The target is an SRPBCC family protein from Nitriliruptor sp., or possibly one domain of it.

Target sequence: MPTVSSSIEIAAPEEPVWDLESDPRRYPEWVVATDRMLDVPSDALRHGATYREYGGVAPFKSESEWLVTVFEPHRRQVHLGDDGTVELELTIEIEPIDGGSRLTHTLEARPRGLLGALLRLMWPLIVSRRLQRSNDQTVANAKRLVESGST

Starting minibinder: DYLEEFDRRFARIPGLNLSAARRRRIGRRFAESYEQSYGRPLEDLTPEELAEIYFDLDAMEEAVRRVLAQ

Co-folded model of the target and the binder:
Amino acid sequence: MPTVSSSIEIAAPEEPVWDLESDPRRYPEWVVATDRMLDVPSDALRHGATYREYGGVAPFKSESEWLVTVFEPHRRQVHLGDDGTVELELTIEIEPIDGGSRLTHTLEARPRGLLGALLRLMWPLIVSRRLQRSNDQTVANAKRLVESGST
Amino acid sequence: DYLEEFDRRFARIPGLNLSAARRRRIGRRFAESYEQSYGRPLEDLTPEELAEIYFDLDAMEEAVRRVLAQ
Repeated sequence: MPTVSSSIEIAAPEEPVWDLESDPRRYPEWVVATDRMLDVPSDALRHGATYREYGGVAPFKSESEWLVTVFEPHRRQVHLGDDGTVELELTIEIEPIDGGSRLTHTLEARPRGLLGALLRLMWPLIVSRRLQRSNDQTVANAKRLVESGST
Repeated sequence: DYLEEFDRRFARIPGLNLSAARRRRIGRRFAESYEQSYGRPLEDLTPEELAEIYFDLDAMEEAVRRVLAQ
């Protein structure tokens, strides 16, 4: 249940979309829920890479640690995040389509412990709508960056 | 004032054992989160943006009351 998913069609092949998704130094430029990077690799992401960031959807912002658990070039990445209270799973999928690529971000949130009941009550009122809006804008931002830079 | 309203509401929830200092610290953290997302101080928000923040406060209060009442 605590899952949001956003898709968008980008007029570009998979490679520039993948390159953008794999460069965490640029996340604050286009990922709405990433305010700033705290620890970031100097190279592009790979399987097993880690990074730390500060972000979220207000009023729930935090520092989080992320681990890349799936890294299938030009097709799929999975990032597992943890801020001490919520486990997050971000699935990034790129699919070739006629005339370009389809980018999908799926975010699943798994609240821990005593806060789980609180977040479950707030989920339908605030959190899911805000996460969905953030996720939608993020893939739209990716589209704009890739399409403007691909020429 | 968001901070004053946050403190007032959460001080009145039965069974919520937060000191005044902790309530103020949590309220400041929430206020800062909103300022970061909007990119402006709370006093500069539009009526629509303020309505969103106070809607959240209503929902948080209700959720806490329900959790503590079970």

However plausible they seem, all structures and binding effects below were computed, not measured.

The first mutant made two replacements in the binder, Gln36Arg in helix 2 and Ala63Phe in helix 3. Gln36 had hydrogen-bonded to target Tyr54 and rested against target Lys61, while Ala63 lay on target Leu121 and Met122. The mutant was a far poorer predicted binder than the starting design, which remained the incumbent. It could not be placed reliably on the target. Repulsion from target Lys61 or crowding by the new ring might have been responsible.

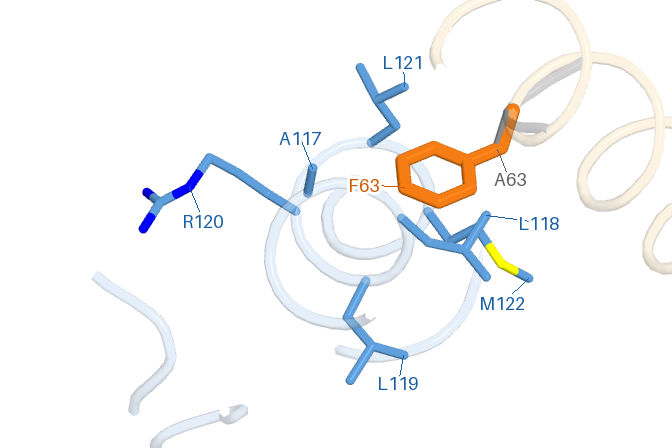
Ala63Phe laid onto the earlier design's pose near target Leu121 and Met122, with the old side chain gray, the new one orange and target residues blue. The close-ups each come from a single predicted structure, whose polar contacts are dashed; the text follows the consensus of the predictions, so the two can differ.

The next mutant paired Ser33Leu with Ala63Leu. Ser33, in helix 2, had touched target loop residues Ala58, Pro59 and Lys61 and hydrogen-bonded to the Pro59 backbone; Ala63 had met target Leu121 and Met122. By the model, binding became much less likely. No dependable pose emerged. Leucine cannot replace serine's hydroxyl, and either position may have lacked room for it.

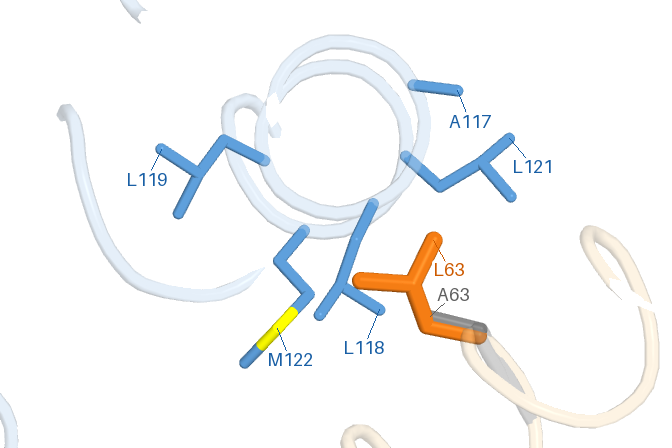
Ala63Leu superimposed on the earlier pose, beside target Leu118, Leu121 and Met122.

Phe30His and Glu52Lys altered a helix 2 ring that sat on target Pro59 and a helix 3 carboxylate that formed salt bridges with target Arg130 and Arg133. This mutant underperformed badly in silico. Its placement was uncertain, perhaps because a nonpolar contact had turned polar, or because a positive charge now faced arginines.

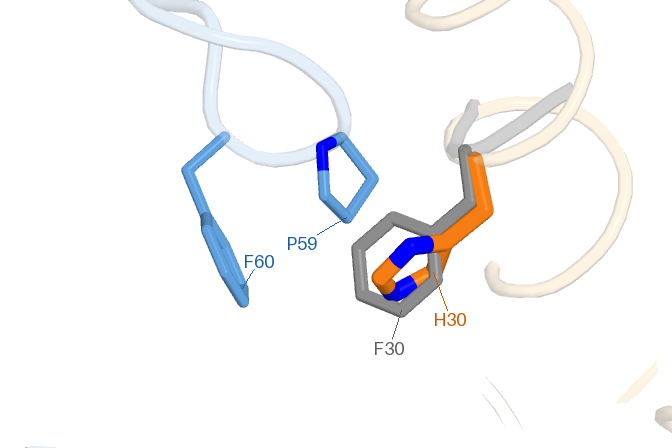
Phe30His laid onto the earlier pose, with target Pro59 and Phe60.

Gln36His, on its own, exchanged the amide that had bonded to target Tyr54 and touched target Lys61. The modelled interaction got much stronger, and this mutant became the incumbent. Histidine kept those contacts and added a hydrogen bond to the target's own Arg36, a partner that plausibly suited a mostly neutral ring able to accept such bonds. Elsewhere, binder Arg29 gained a salt bridge with target Asp83 and Leu18 reached target Leu114, although some contacts were lost, including Glu52's bridge to target Arg133.

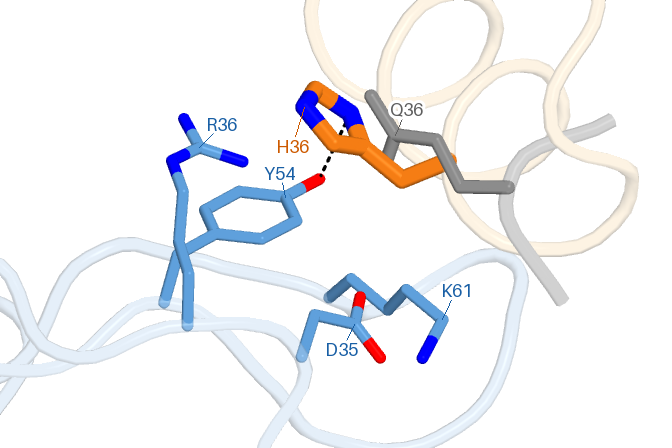
Gln36His among target Asp35, Arg36, Tyr54 and Lys61.

Glu52Ser and Met60Ser shortened two helix 3 side chains. Glu52 had paired with target Arg130, and Met60 had nestled among target Pro59, Leu118 and Met122. Together they were expected to hurt severely. The model found no convincing arrangement, probably because serine could supply neither the charge nor the hydrophobic bulk.

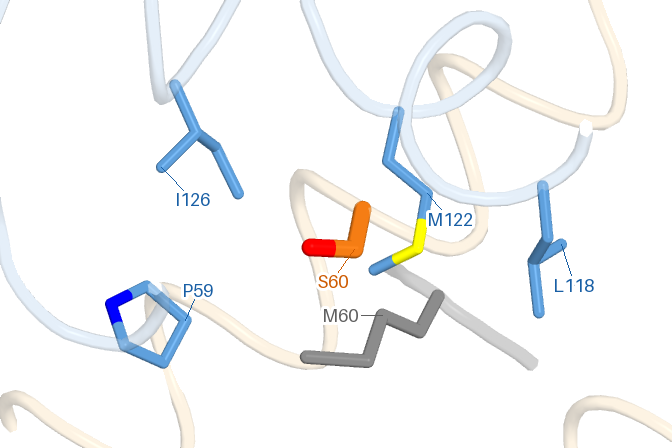
Met60Ser with target Pro59, Leu118, Met122 and Ile126.

Phe30Leu came with Glu52Asp. In the incumbent, Phe30 touched target Pro59, Phe60, Leu115 and Leu118, and Glu52 held its salt bridge to target Arg130. The result was a much poorer predicted binder. Leu30 kept Pro59 and Phe60 but lost the target leucines, and Asp52 found no lasting partner. Each replacement preserved chemical character while apparently giving up necessary reach.

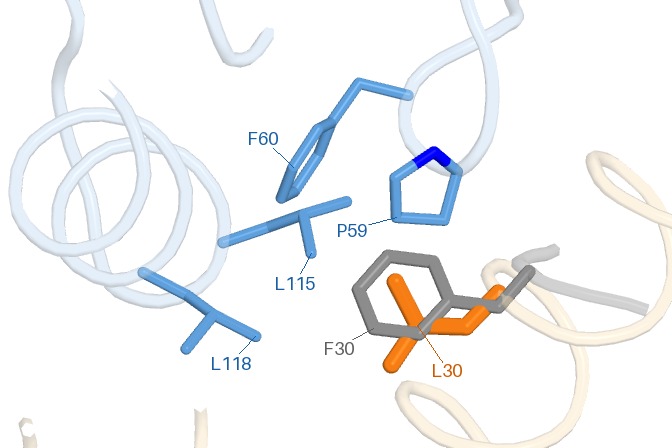
Phe30Leu facing target Pro59, Phe60, Leu115 and Leu118.

Leu18Met changed a binder loop residue lying against target Leu114, and His36Asn changed the ring that bonded to target Arg36 and Tyr54. The pair outperformed the incumbent in silico and took its place. Met18 still met Leu114, while Asn36 kept the bond to target Arg36 and leaned on Tyr54 without bonding to it. With no new partners at either position, the contacts did not explain the gain or show which replacement supplied it.

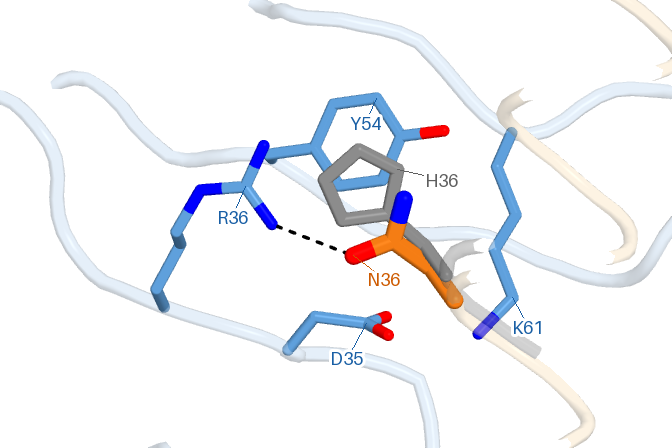
His36Asn beside target Asp35, Arg36, Tyr54 and Lys61.

Arg22Met removed the charge from a helix 2 residue resting on target Leu114. Predicted binding was essentially unchanged, and the incumbent stayed. Methionine only grazed Leu114, and binder Ser33 lost a hydrogen bond to the backbone of target Phe60. Neither that bond nor the charge seemed critical.

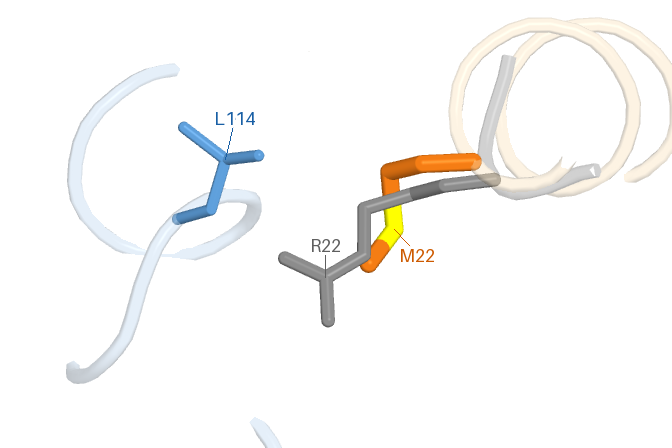
Arg22Met next to target Leu114.

Arg29Gln and Met60Tyr were tested together. Arg29, in helix 2, had bridged to target Asp83 and touched target Leu115; Met60 had lain against target Met122. This mutant was far less likely to bind, by the model. No trustworthy pose was obtained. Glutamine could not form the salt bridge, and a rigid tyrosine may have fitted badly where methionine could flex.

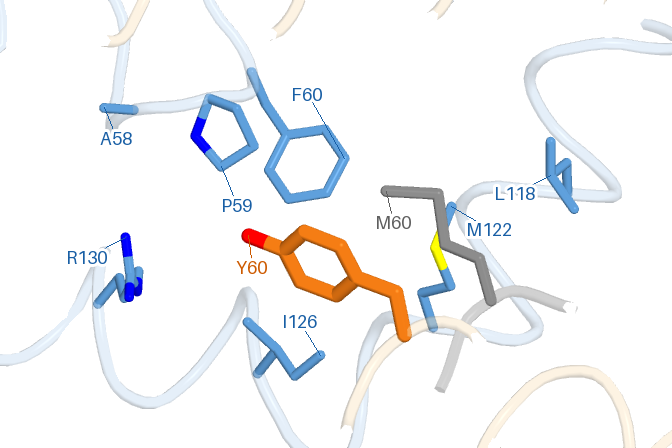
Met60Tyr near target Pro59, Phe60, Leu118 and Met122.

Tyr34Phe took the hydroxyl off a helix 2 ring in contact with target Ala58 and Pro59. The modelled interaction weakened sharply. Phenylalanine touched the same residues, and although binder Ser33 lost its bond to the target Phe60 backbone, that had also happened with Arg22Met at no evident cost. The hydroxyl appeared to matter for a reason the contacts did not reveal.

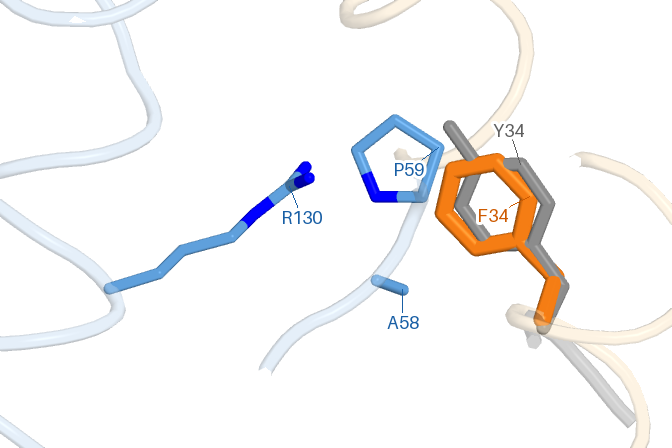
Tyr34Phe with target Ala58, Pro59 and Arg130.

Met18Phe put a ring at the binder loop position touching target Leu114. It was a poorer predicted binder. Phe18 still reached Leu114, but binder Arg22 lost that residue and Arg29 lost target Leu115. The ring may have been harder to accommodate among its neighbors than leucine or methionine.

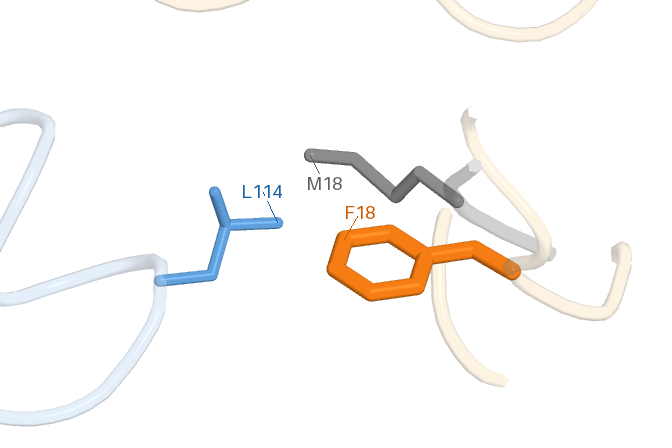
Met18Phe alongside target Leu114.

Ser37Trp enlarged a helix 2 residue that had only brushed target Ala58 and Lys61. The mutant fell far below the incumbent in silico. Tryptophan contacted target Val57, Ala58, Arg130 and Ser134, but the binder shifted: Met18 and Arg22 left target Leu114, and Arg29 parted from target Asp83. The bulky ring seemed to win local contacts by displacing established ones.

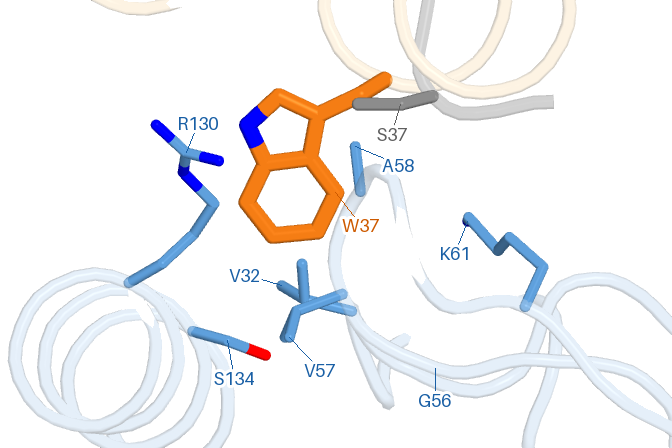
Ser37Trp amid target Val57, Ala58, Lys61, Arg130 and Ser134.

Phe30Leu was then tried alone, replacing the ring that spanned target Pro59, Phe60, Leu115 and Leu118. It was expected to hurt greatly. Leucine retained only Pro59, and the binder's contacts with target Leu114 and Asp83 also disappeared. This replacement could therefore do the damage without Glu52Asp, probably because leucine was too small to link the target's loop to its helix.

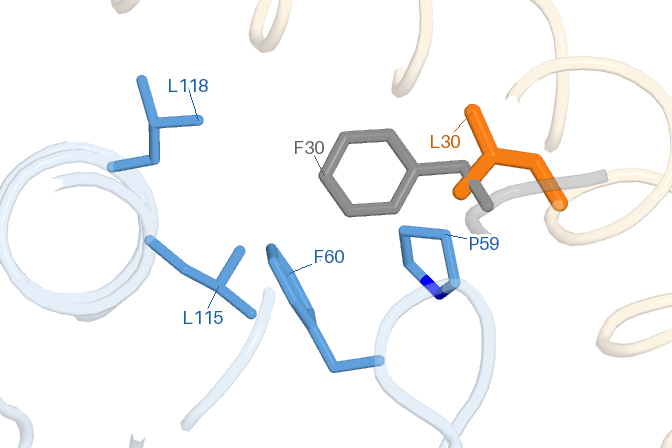
Phe30Leu with target Pro59, Phe60, Leu115 and Leu118.

Ile26Asn and Ser37Ala changed two helix 2 residues with only glancing contacts, Ile26 with target Leu115 and Ser37 with target Ala58 and Lys61. The modelled interaction got far weaker. Asn26 had no steady partner, Ala37 remained marginal, and the binder again lost its hold on target Leu114 and Asp83. A polar amide may have suited the leucine surface poorly, but the two effects could not be separated.

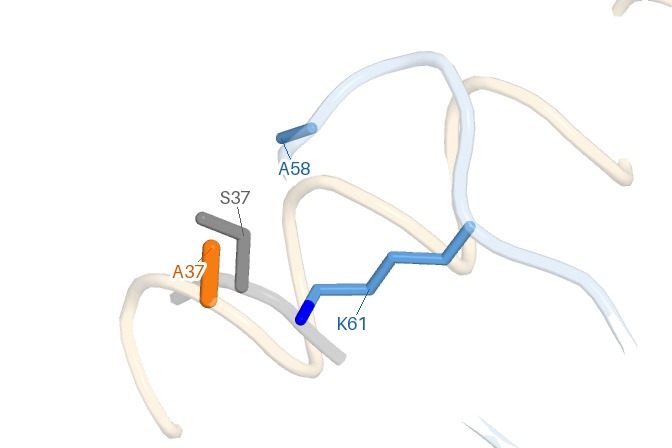
Ser37Ala near target Ala58 and Lys61.

Asn36Lys replaced the binder amide that hydrogen-bonded to target Arg36 and lay against target Tyr54. The model rated binding much less likely. Lysine touched target Tyr54 and Lys61, but its positive charge sat close to target Arg36. A hydrogen bond had apparently been traded for repulsion, which could also have contributed to the earlier result with Gln36Arg.

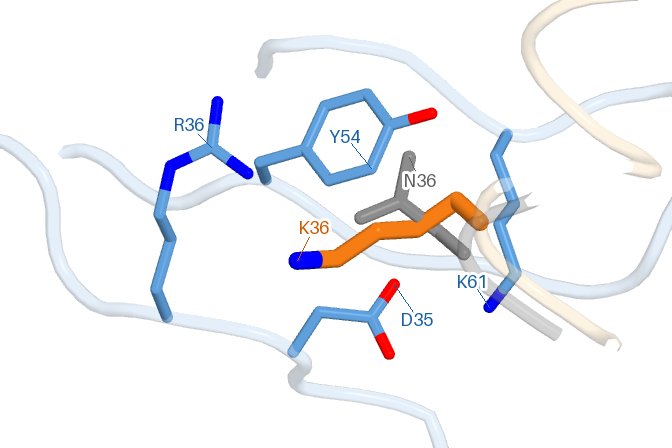
Asn36Lys facing target Asp35, Arg36, Tyr54 and Lys61.

Glu32Phe and Ala59Phe introduced rings into helices 2 and 3. Glu32 had skimmed target Arg36 and Tyr54, and Ala59 had scarcely reached target Met122 and Ile126. The mutant was a better predicted binder and became the incumbent. Phe32 settled against Tyr54, Phe59 covered target Met122, Leu125 and Ile126, and binder Phe55 also gained Ile126. Both new rings plausibly buried underused nonpolar surface, though neither was tested alone.

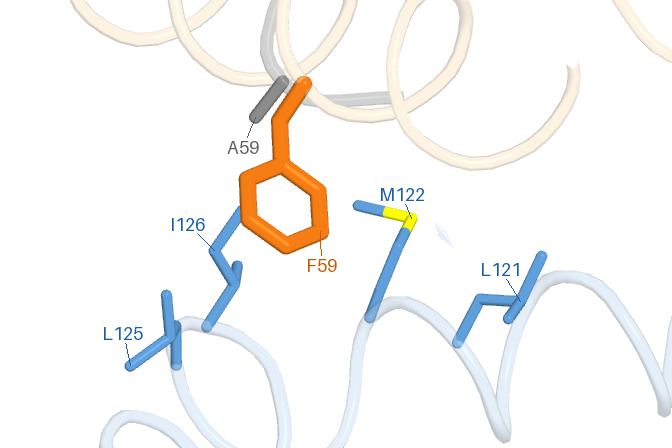
Ala59Phe against target Leu121, Met122, Leu125 and Ile126.

Asn36Trp and Ala63Trp followed. Asn36 had bonded to target Arg36 and touched target Tyr54 and Lys61, while Ala63 had rested on target Leu121. This mutant was a markedly poorer predicted binder. Trp36 spread over target Asp35, Arg36, Tyr54 and Lys61 without the hydrogen bond, and Trp63 hardly met Leu121. Either the missing bond or excess bulk could have been responsible; every enlargement of Ala63 had fared badly, but always alongside another replacement.

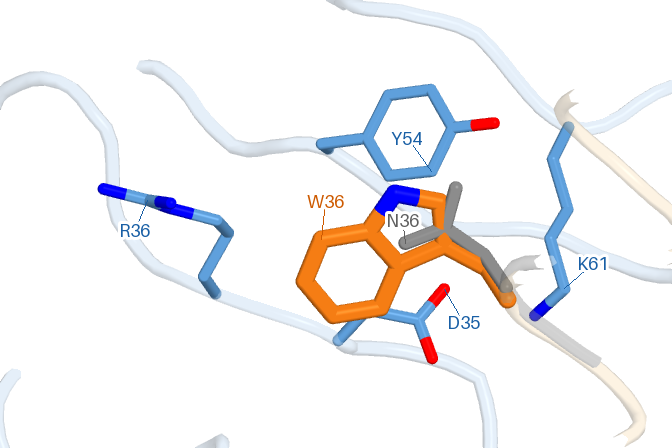
Asn36Trp with target Asp35, Arg36, Tyr54 and Lys61.

Tyr34Phe was combined with Val64Tyr. Tyr34 had lain on target Ala58 and Pro59, and Val64, in helix 3, had lightly touched target Leu118 and Leu121. The combination underperformed in silico. Phe34 kept the old contacts, while Tyr64 met target Leu114 and Leu118 and hydrogen-bonded to the Leu114 backbone. Given its earlier showing, Tyr34Phe was the likelier cause.

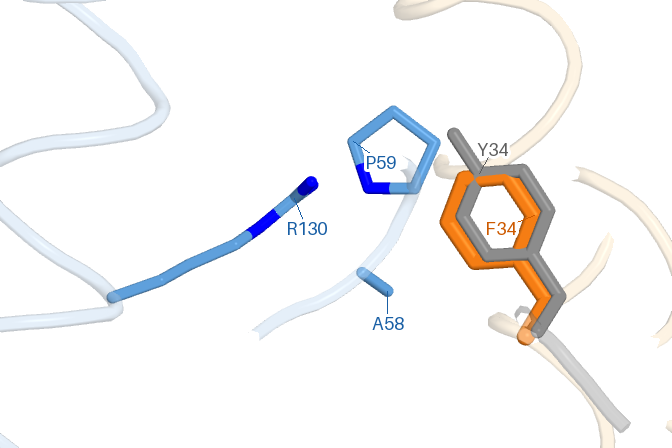
Tyr34Phe beside target Ala58, Pro59 and Arg130.

Val64Tyr by itself replaced the valine at the edge of target Leu118 and Leu121. The modelled interaction was about as strong as before, and the incumbent was retained. Tyr64 made the same new contacts, and binder Leu16 reached target Leu114, but Arg29 lost target Leu115. Gains and losses may have cancelled, which pointed again to Tyr34Phe as the liability in the preceding mutant.

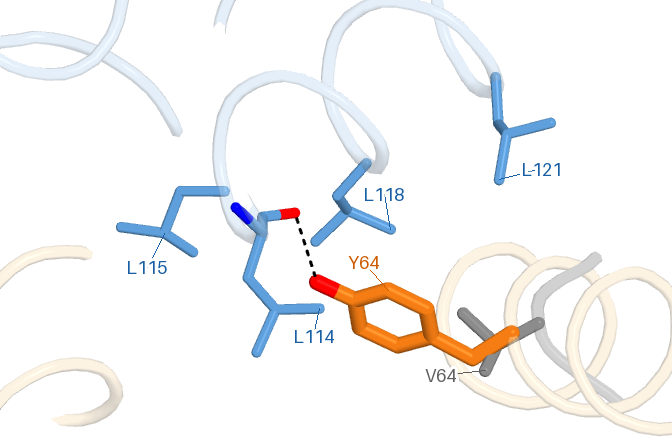
Val64Tyr among target Leu114, Leu115, Leu118 and Leu121.

The best design overall carried Leu18Met, Glu32Phe, Gln36Asn (by way of histidine) and Ala59Phe. It was a far better predicted binder than the start, with a confidently modelled interface.

Final sequence: DYLEEFDRRFARIPGLNMSAARRRRIGRRFAFSYENSYGRPLEDLTPEELAEIYFDLDFMEEAVRRVLAQ

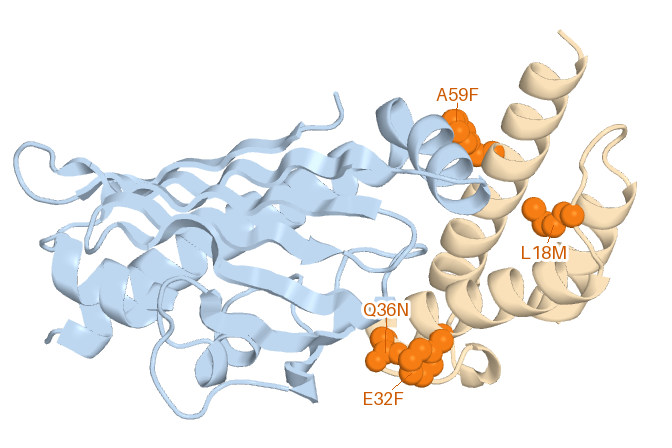
The whole final complex, with the target pale blue, the binder pale orange and side chains that differ from the start as orange spheres.

The predictions favored nonpolar cover for the target's helical surface from Leu114 to Ile126. Binder Phe30 and Met60 linked that surface to the loop around target Pro59, and position 30 needed more than leucine could offer. Phe59 covered target Met122, Leu125 and Ile126 and, together with Phe32 on target Tyr54, improved predicted binding. Near target Leu114, methionine was preferred to phenylalanine at binder position 18.

Around these contacts, the model favored well-matched polar groups. Binder position 36 did best with a compact, neutral hydrogen-bonding partner for target Arg36, such as asparagine or histidine, and Tyr34 needed its hydroxyl. The best design also kept Ser33 bonded to the target loop's backbone, Arg29 paired with target Asp83, and Glu52 and Asp56 paired with target Arg130, though none of these was changed in isolation.

The predictions argued against positive charge at binder position 36 and tryptophan at 37 and, less certainly, against enlarging Ala63, shortening Glu52 or Met60, or making Ile26 polar. Positions 22 and 64 each tolerated a replacement without predicted benefit, and added contacts were no guarantee of a stronger modelled interaction.